The target is glucosyl-3-phosphoglycerate synthase from Paenibacillaceae: MKTHPALSIIVPARNEELRIAETLAAVRSASQQWNGLSSIPELELIVVDDGSSDMTYRRAAHWADVVVRHPTCCGKGKALSTGKHAARGNVLVFLDADLGASARFYPELALPVLNGLADMVIAQLAGAARPGGLGLVKKLAKQGVYGLSGFSASAPLSGQRAVRREVLERIGRLSGGFGVEVGLTIDAVKLGYRVLEQPVPFAHRETGRDLHSWLHRGKQLCAVGGTLWRWWRQPVC

The starting binder is a nanobody: QVQLVESGGGLVQVGGSLRLSCVVSGSNVDYYIMGWYRQAPGKRREMVADITSYGLTNYAGSVKGRFTISRDNAKKTSYLQMNNVKPEDTGVYYCRLGRYSPYWGQGTQVTVSS

Co-folded model of the target and the binder:
């Protein structure tokens, strides 16, 4: 008899009352049909409510097995770390709260790890190439990951990942903010783990091209730069 | 490994009170939603109440106002206080971690006599 789940899905959320229920329901619906295994793996669905002021917490509690609450917003890296510490599964899957119905594709992310083909799988968003300022952050992250690890990442900033628990235990800490994705990739590759990128048709809420959106991109660039600088000074290996 | 142990079941008169306890053991179970379910003879198992680790409660309509769920996170224990019990409350009461998980207790019998 199993003493722990096969998967822990960790969903960090802040003020996502409009999308969180659809995202979690899609996960539950997809967990009932698996196209690469003879039986449905046991799933643990964990939501980390990162200081929400809306109905996010209440709506998450309807679908989740575990809901952990930060009294104030601590950021995505901290929310992922909280979820990691609460997780009991052998394979952890990170999913954003705003995926909606597209969260149903999470098995495509998890299956290569469950089948032993990789230690970490990173989701590539199908057909989602955007030019301009969005490309600068991606380009910096891609060049940094290659320079520090030798891994040629096509989706270096992807937040949707499946990873074996052992990998996260050896890496230990998760970076704060937007640098967590880049750092996780570098550390896993430097430790000798098998990292794959997988096209998965996840869809996020669209972001406009207004001034506020451009200021947000600037913050992302600074966060990635800071993460790369720290890894230059303190490599895991 | 996760274990759930219910206690406090037994015979209770209509209109009386009974308190059920469920002690949970295992690693990394502290943030699970803890719940109580019941199964009457010949019926399907149904949710009675659940509670998040931060105290958000949910009750079945048939028990709202009569039953109270609580938890002690330090003791990894949930409690179901059953007040003003009715004959339809008779059944086996099961403790569960999460709303969708396979982690159930063995059950404790509650019998409401007239």
């Amino acid at each position: 008899m199993k003493t722990h789940p096969a998967l822990s899905i960790i969903v960090p959320a802040r003020n996502e009352e409009l999308r969180i229920a659809e995202t979690l329901a899609a996960v539950r619906s997809a967990s009932q049909q698996w196209n690469g295994l003879s039986s449905i793996p046991e799933l643990e669905l964990i939501v980390v409510d990162d200081g929400s002021s809306d109905m996010t917490y209440r709506r998450a509690a309807h679908w989740a097995d575990v809901v952990v609450r930060h009294p104030t917003c601590c950021g995505k890296g901290k929310a992922l770390s909280t979820g990691k510490h609460a997780a009991r599964g052998n394979v952890l899957v990170f999913l954003d709260a705003d995926l909606g119905a597209s969260a149903r594709f999470y098995p495509e992310l998890a299956l290569p790890v469950l089948n032993g083909l990789a230690d970490m799988v990173i989701a590539q968003l199908a057909g989602a190439a955007r030019p301009g300022g969005l490309g600068l952050v991606k380009k910096l992250a891609k060049q940094g990951v290659y320079g520090l690890s030798g891994f040629s990442a096509s989706a270096p900033l992807s937040g949707q990942r499946a990873v074996r628990r052992e990998v996260l235990e050896r890496i230990g800490r998760l970076s704060g903010g937007f640098g967590v994705e880049v750092g996780l990739t570098i550390d896993a590759v430097k430790l000798g783990y098998r990292v794959l990128e997988q096209p998965v048709p996840f869809a996020h809420r669209e972001t406009g091209r207004d001034l506020h959106s451009w200021l947000h991109r600037g913050k992302q660039l600074c966060a990635v730069g800071g993460t790369l600088w720290r890894w230059w000074r303190q490599p895991v290996c | 490994q996760v274990q759930l142990v219910e206690s406090g079941g037994g015979l209770v008169q209509v209109g009386g009170s009974l308190r059920l306890s469920c002690v949970v053991s295992g690693s990394n179970v502290d943030y699970y939603i803890m719940g109580w379910y019941r199964q009457a003879p010949g019926k399907r198992r149904e949710m009675v109440a659940d509670i998040t680790s931060y105290g958000l409660t949910n009750y079945a309509g048939s028990v709202k106002g009569r039953f109270t769920i609580s938890r002690d996170n330090a003791k990894k224990t949930s409690y179901l206080q059953m007040n003003n019990v009715k004959p339809e409350d008779t059944g086996v009461y099961y403790c569960r971690l999460g709303r969708y998980s396979p982690y159930w207790g063995q059950g404790t019998q509650v019998t409401v006599s007239s």

Numbering runs sequentially along each chain, without an antibody scheme. The site spans the target's helical R28, Y57, R58 and A61 to W63, strand residues L43, E44 and V66 to R69, and loop residues including E42, D65 and R88. All structures and binding effects here are computed, not measured. Each variant is built on, and compared with, the best design so far, called the template.

## V29I and I33P

In CDR1, V29 grazes target R88, while I33 packs against target A61 and D65 and forms a backbone hydrogen bond with D65. Does a variant with V29I and I33P gain or lose predicted affinity?

It loses a great deal, and no reliable pose emerges. Proline has no amide hydrogen to donate, so it may break the backbone pairing.

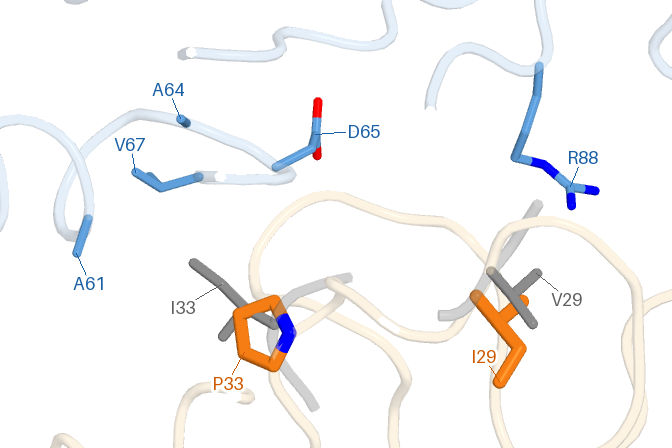
I33P and V29I near target A61, D65 and R88, with old side chains gray, new ones orange and target residues blue. These views use one predicted model apiece and draw its polar contacts as dashes; the description keeps to bonds found in a majority of the models.

## S27K and Y31L

The backbone of binder S27 hydrogen-bonds to target R88, and binder Y31 rests on target V68. Is predicted binding lower or higher after S27K and Y31L?

Far lower, with the binder's placement uncertain. Lysine may be repelled by R88, or leucine may cover V68 less well than a ring.

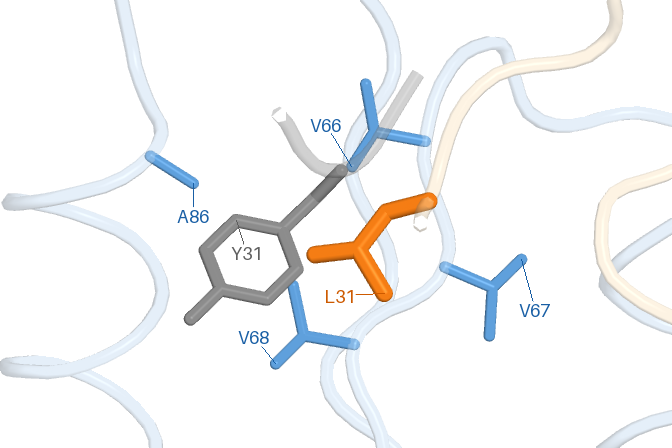
Y31L beside target V66, V67 and V68.

## I33P and L56Y

Binder I33 pairs with target D65, and L56 in CDR2 lies against target Y57 and R58. Would I33P with L56Y be worth keeping?

No, modelled binding falls sharply, leaving no dependable pose. Proline is again a suspect, though it is never tested alone.

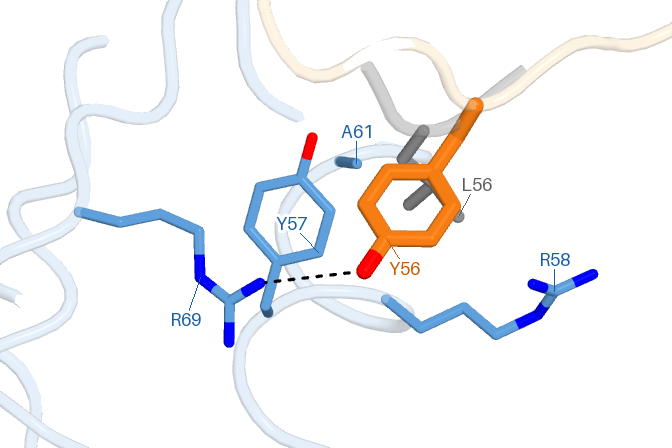
L56Y beside target Y57, R58 and A61.

## I33V and R99D

Binder I33 covers target A61, while R99 in CDR3 packs and hydrogen-bonds with target H62. Can you say whether I33V with R99D raises or reduces predicted affinity?

It reduces it greatly, and the docking becomes unreliable. Valine offers less surface, and aspartate puts a negative charge near target D65, so either could be responsible.

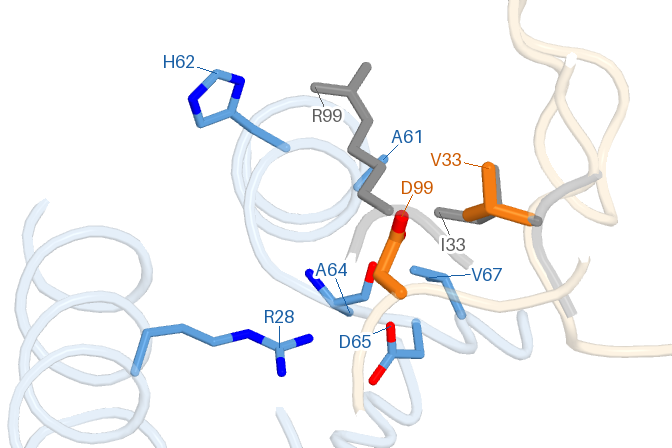
R99D and I33V near target H62 and D65, with the variant laid onto the template's pose.

## Y32V and P102A

Binder Y32 hydrogen-bonds to target E44 and packs against E44, D65 and V66. Binder P102 leans on target E42. Is computed binding weaker or stronger after Y32V and P102A?

Much weaker, without a credible pose. Valine lacks tyrosine's reach and hydroxyl, and alanine may loosen CDR3.

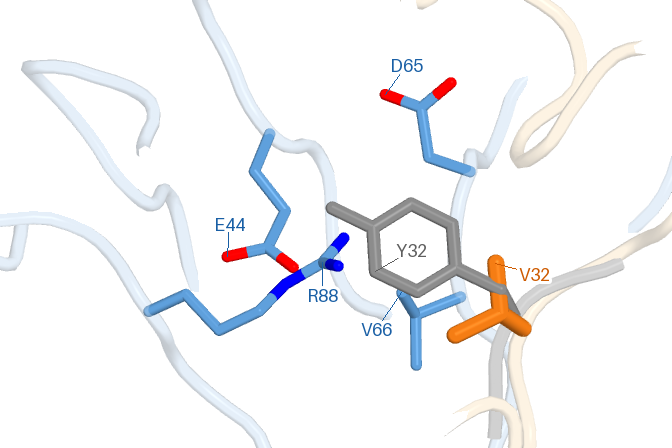
Y32V beside target E44, D65 and V66.

## G98Y and R99S

In CDR3, G98 just brushes target D65, and R99 holds target H62. Would binding benefit from G98Y and R99S?

No, it is predicted to decline steeply. The binder adopts a different pose, with Y98 on target P201 and S99 faintly touching target G127 and P199. The original site may have no room for a ring at 98.

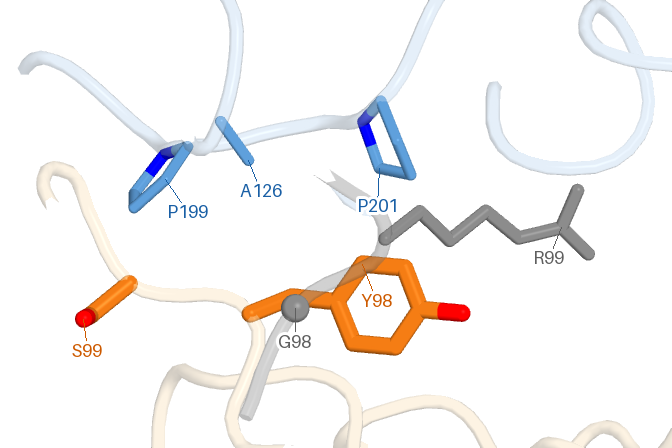
R99S and G98Y near target A126, P199 and P201, with the old binder laid onto the new pose.

## L56Y and P102G

Binder L56 sits on target Y57 and R58, and binder P102 on target E42. Does predicted affinity rise or fall with L56Y and P102G?

It falls, though less drastically. Y56 keeps leucine's partners and adds target A61. G102 trades packing for a backbone hydrogen bond to E42, while binder Y103 loses its bond to that residue. Glycine's flexibility may be the cost. Since Y56 can fit here, proline looks the likelier culprit in the earlier I33P and L56Y variant.

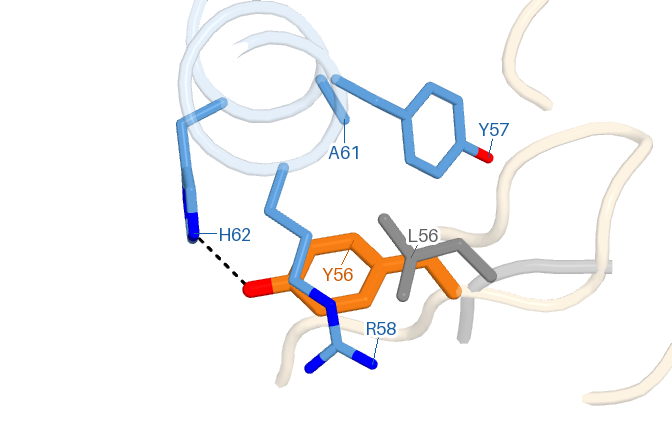
L56Y beside target Y57, R58, A61 and H62.

## G98H and R99S

Binder G98 lies near target D65, and binder R99 engages target H62. Is modelled binding lower or higher after G98H and R99S?

Far lower, with no trustworthy placement. As with G98Y and R99S, added bulk at 98 and lost reach at 99 are both plausible causes.

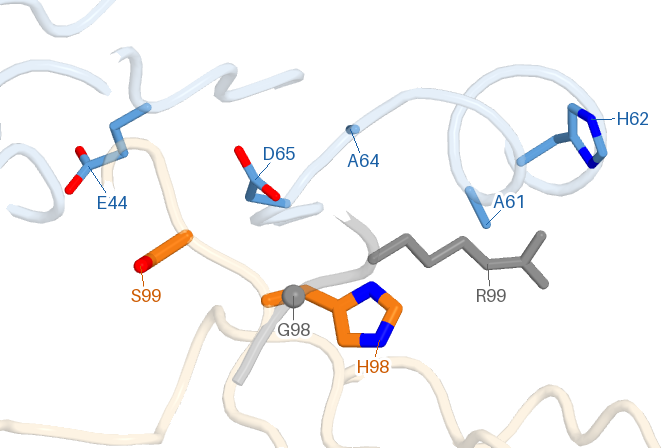
R99S and G98H near target H62 and D65, with the variant laid onto the template's pose.

## G98Y and Y103L

Binder G98 hardly contacts target D65, whereas Y103 hydrogen-bonds to target E42 and R88. Should G98Y and Y103L be adopted?

No, predicted binding drops heavily and the pose is unresolved. R99 remains this time, which adds suspicion of bulk at 98, but leucine also cannot make Y103's side-chain hydrogen bonds.

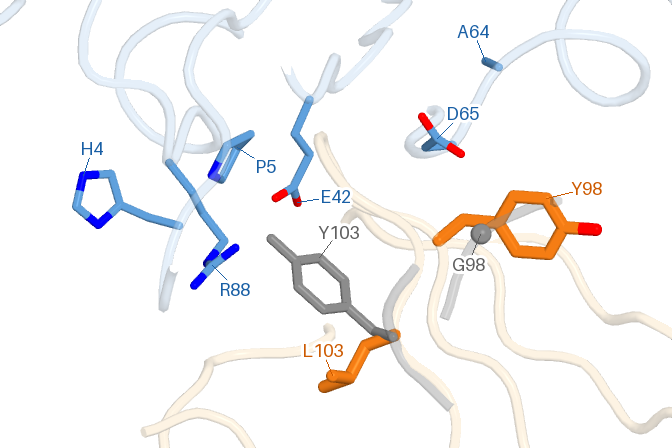
Y103L and G98Y near target E42, D65 and R88, with the variant laid onto the template's pose.

## S27H and Y100R

Binder S27 bonds to target R88 through its backbone. Y100 in CDR3 packs on target R28 and W63, its backbone bonding to D65. Do S27H and Y100R gain or lose predicted affinity?

They lose a lot, and no convincing complex forms. Arginine at 100 would put a positive charge beside target R28, probably a poor exchange for a ring.

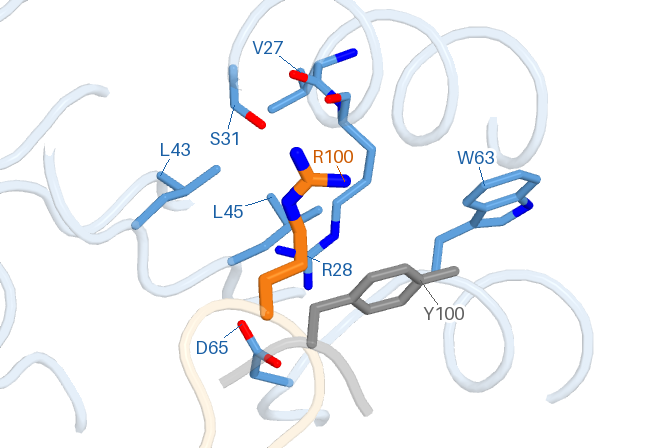
Y100R near target R28, L43 and W63, with the variant laid onto the template's pose.

## V29I and G98N

Binder V29 and G98 make only glancing contact, with target R88 and D65 respectively. Is computed binding lower or higher after V29I and G98N?

Much lower, with the pose in doubt. Such faint contacts explain little, though glycine may allow a close approach or backbone shape that asparagine cannot.

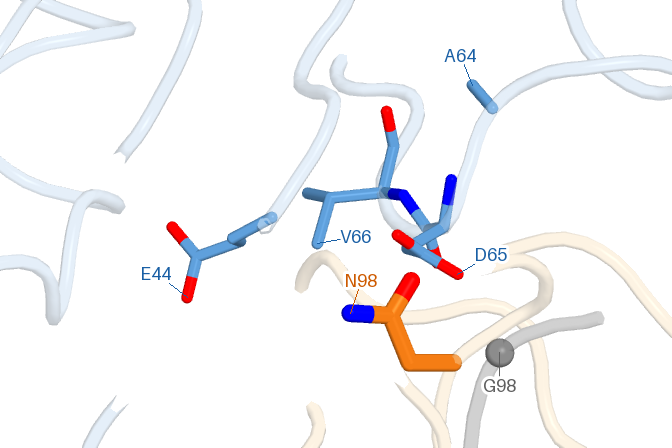
G98N near target E44 and D65, with the variant laid onto the template's pose.

## L56I and Y103F

Binder L56 covers target Y57 and R58, and binder Y103 bridges target E42 and R88. Are L56I and Y103F worth keeping?

No, predicted binding is far poorer, and no firm pose is found. Both substitutions look mild, but phenylalanine lacks the hydroxyl and isoleucine branches nearer the backbone.

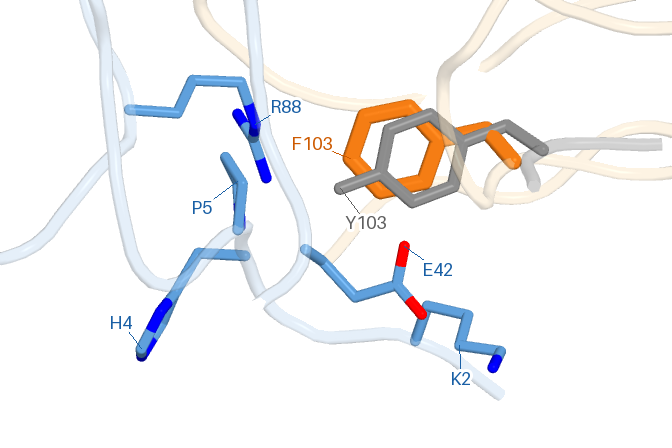
Y103F beside target P5, E42 and R88.

## S53A and R99K

S53 in CDR2 skims target V67, and binder R99 packs and bonds with target H62. Do S53A and R99K gain or lose predicted affinity?

They gain, and this variant becomes the template. A53 has no lasting target contact. K99 packs on target H62 and W63, and its backbone bonds to D65. Binder Y54 gains packing on target Y57, although Y32 stops packing on target E44, I33 stops packing on D65, and Y103 loses its bond to E42. Lysine keeps the length and positive charge that aspartate and serine lack, and may fit more easily than arginine, but A53 could share the credit.

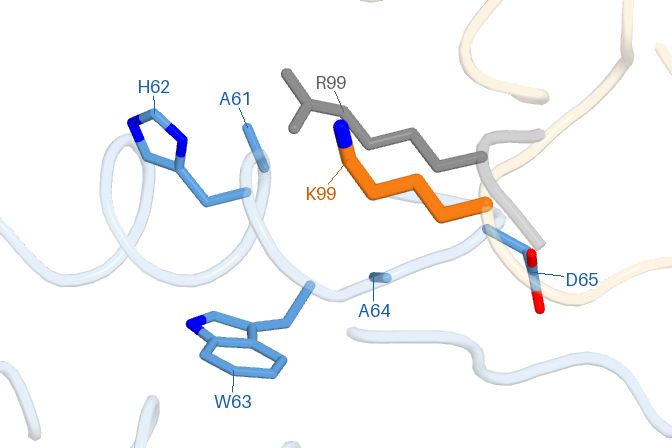
R99K beside target H62, W63 and D65.

## N28G and Y100F

Binder N28 bonds to the target backbone at H85, A86 and A87, and packs on A86 and R88. Binder Y100 lies against target R28 and W63. Is predicted binding lower or higher after N28G and Y100F?

Higher, so both substitutions join the template. G28 only grazes A86 and R88, but neighboring V29 now packs on R88. F100 packs on target R28 and L43 and keeps the backbone bond to D65. Binder Y103 regains its bond to target E42, while K99 stops packing on target W63. Glycine may let CDR1 settle closer, and a ring without a hydroxyl may suit nonpolar L43. Their contributions cannot be separated.

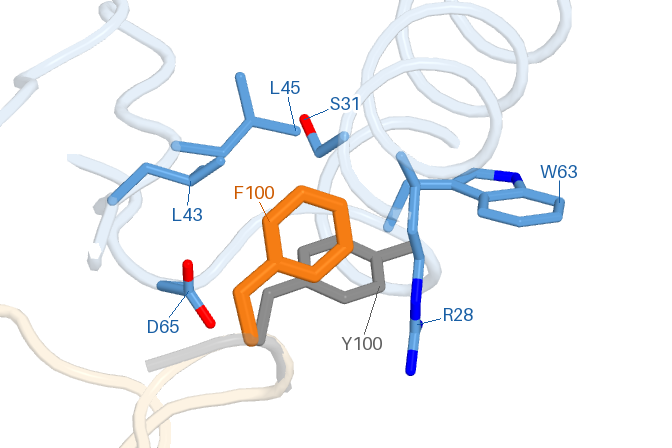
Y100F beside target R28, L43 and W63.

## G98R and F100L

Binder G98 sits lightly against target D65, and binder F100 contacts target R28 and L43. Would G98R with F100L be worth adopting?

No, modelled binding collapses, and the placement is uncertain. Arginine might seem a partner for D65, but crowding could outweigh charge, and leucine gives up the flat ring.

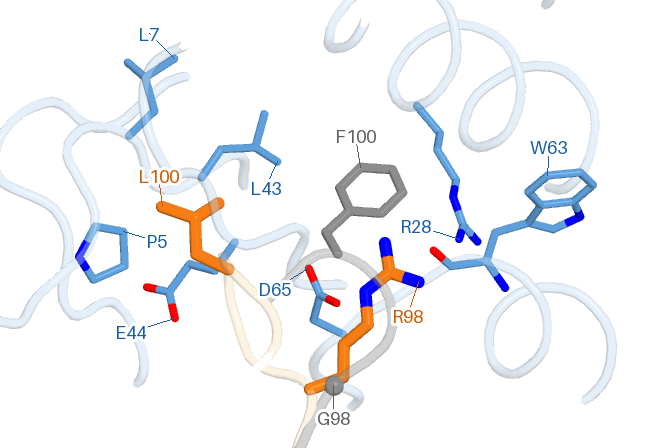
F100L and G98R near target R28, L43 and D65, with the variant laid onto the template's pose.

## S101N and Y103N

The backbone of binder S101 bonds to target D65, and binder Y103 bonds to target E42 and R88. Do S101N and Y103N gain or lose predicted affinity?

They lose affinity. N101 keeps the D65 bond, packs on target L43 and bonds to its backbone, and binder F100 gains target V27. N103, however, merely packs on target K2. Losing tyrosine's bridge probably outweighs the additions.

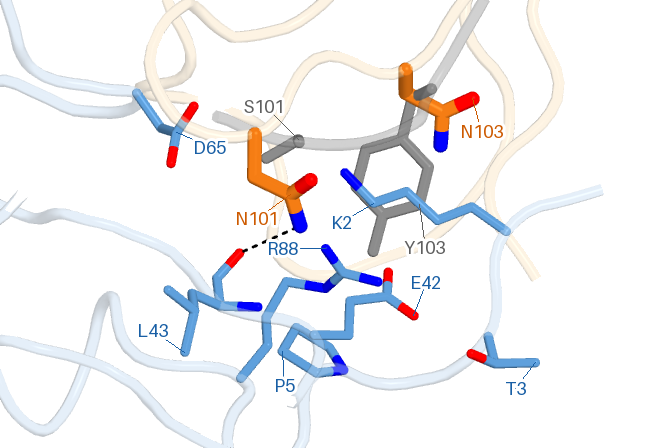
S101N and Y103N near target K2, E42, L43, D65 and R88.

## What this target favors

The best design carries N28G, S53A, R99K and Y100F. It has a confidently modelled interface and is predicted to bind far better than the start: QVQLVESGGGLVQVGGSLRLSCVVSGSGVDYYIMGWYRQAPGKRREMVADITAYGLTNYAGSVKGRFTISRDNAKKTSYLQMNNVKPEDTGVYYCRLGKFSPYWGQGTQVTVSS

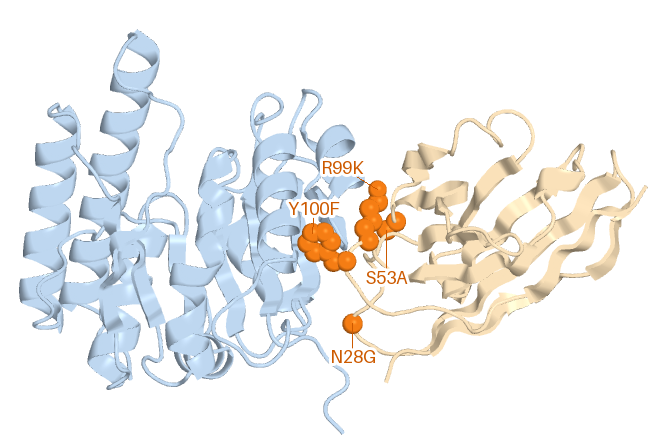
The final complex, with the target pale blue, the binder pale orange and side chains that differ from the start as orange spheres.

The predictions favor a binder whose backbone hydrogen-bonds to target D65 from positions 33, 99, 100 and 101. Around that center, they favor a long, positive side chain at 99 against target H62 and an aromatic ring at 100 against target R28 and L43. Binder Y32 reaches target E44, and Y103 spans target E42 and R88. Binder Y31 and Y54 cover target V68, while T52, Y54 and L56 gather around target Y57.

The predictions disfavor proline at 33, any tested replacement of G98 or P102, short side chains at 99, and loss of the ring at 100 or the tyrosines at 31, 32 and 103. Because every substitution comes paired with another, each preference remains an inference.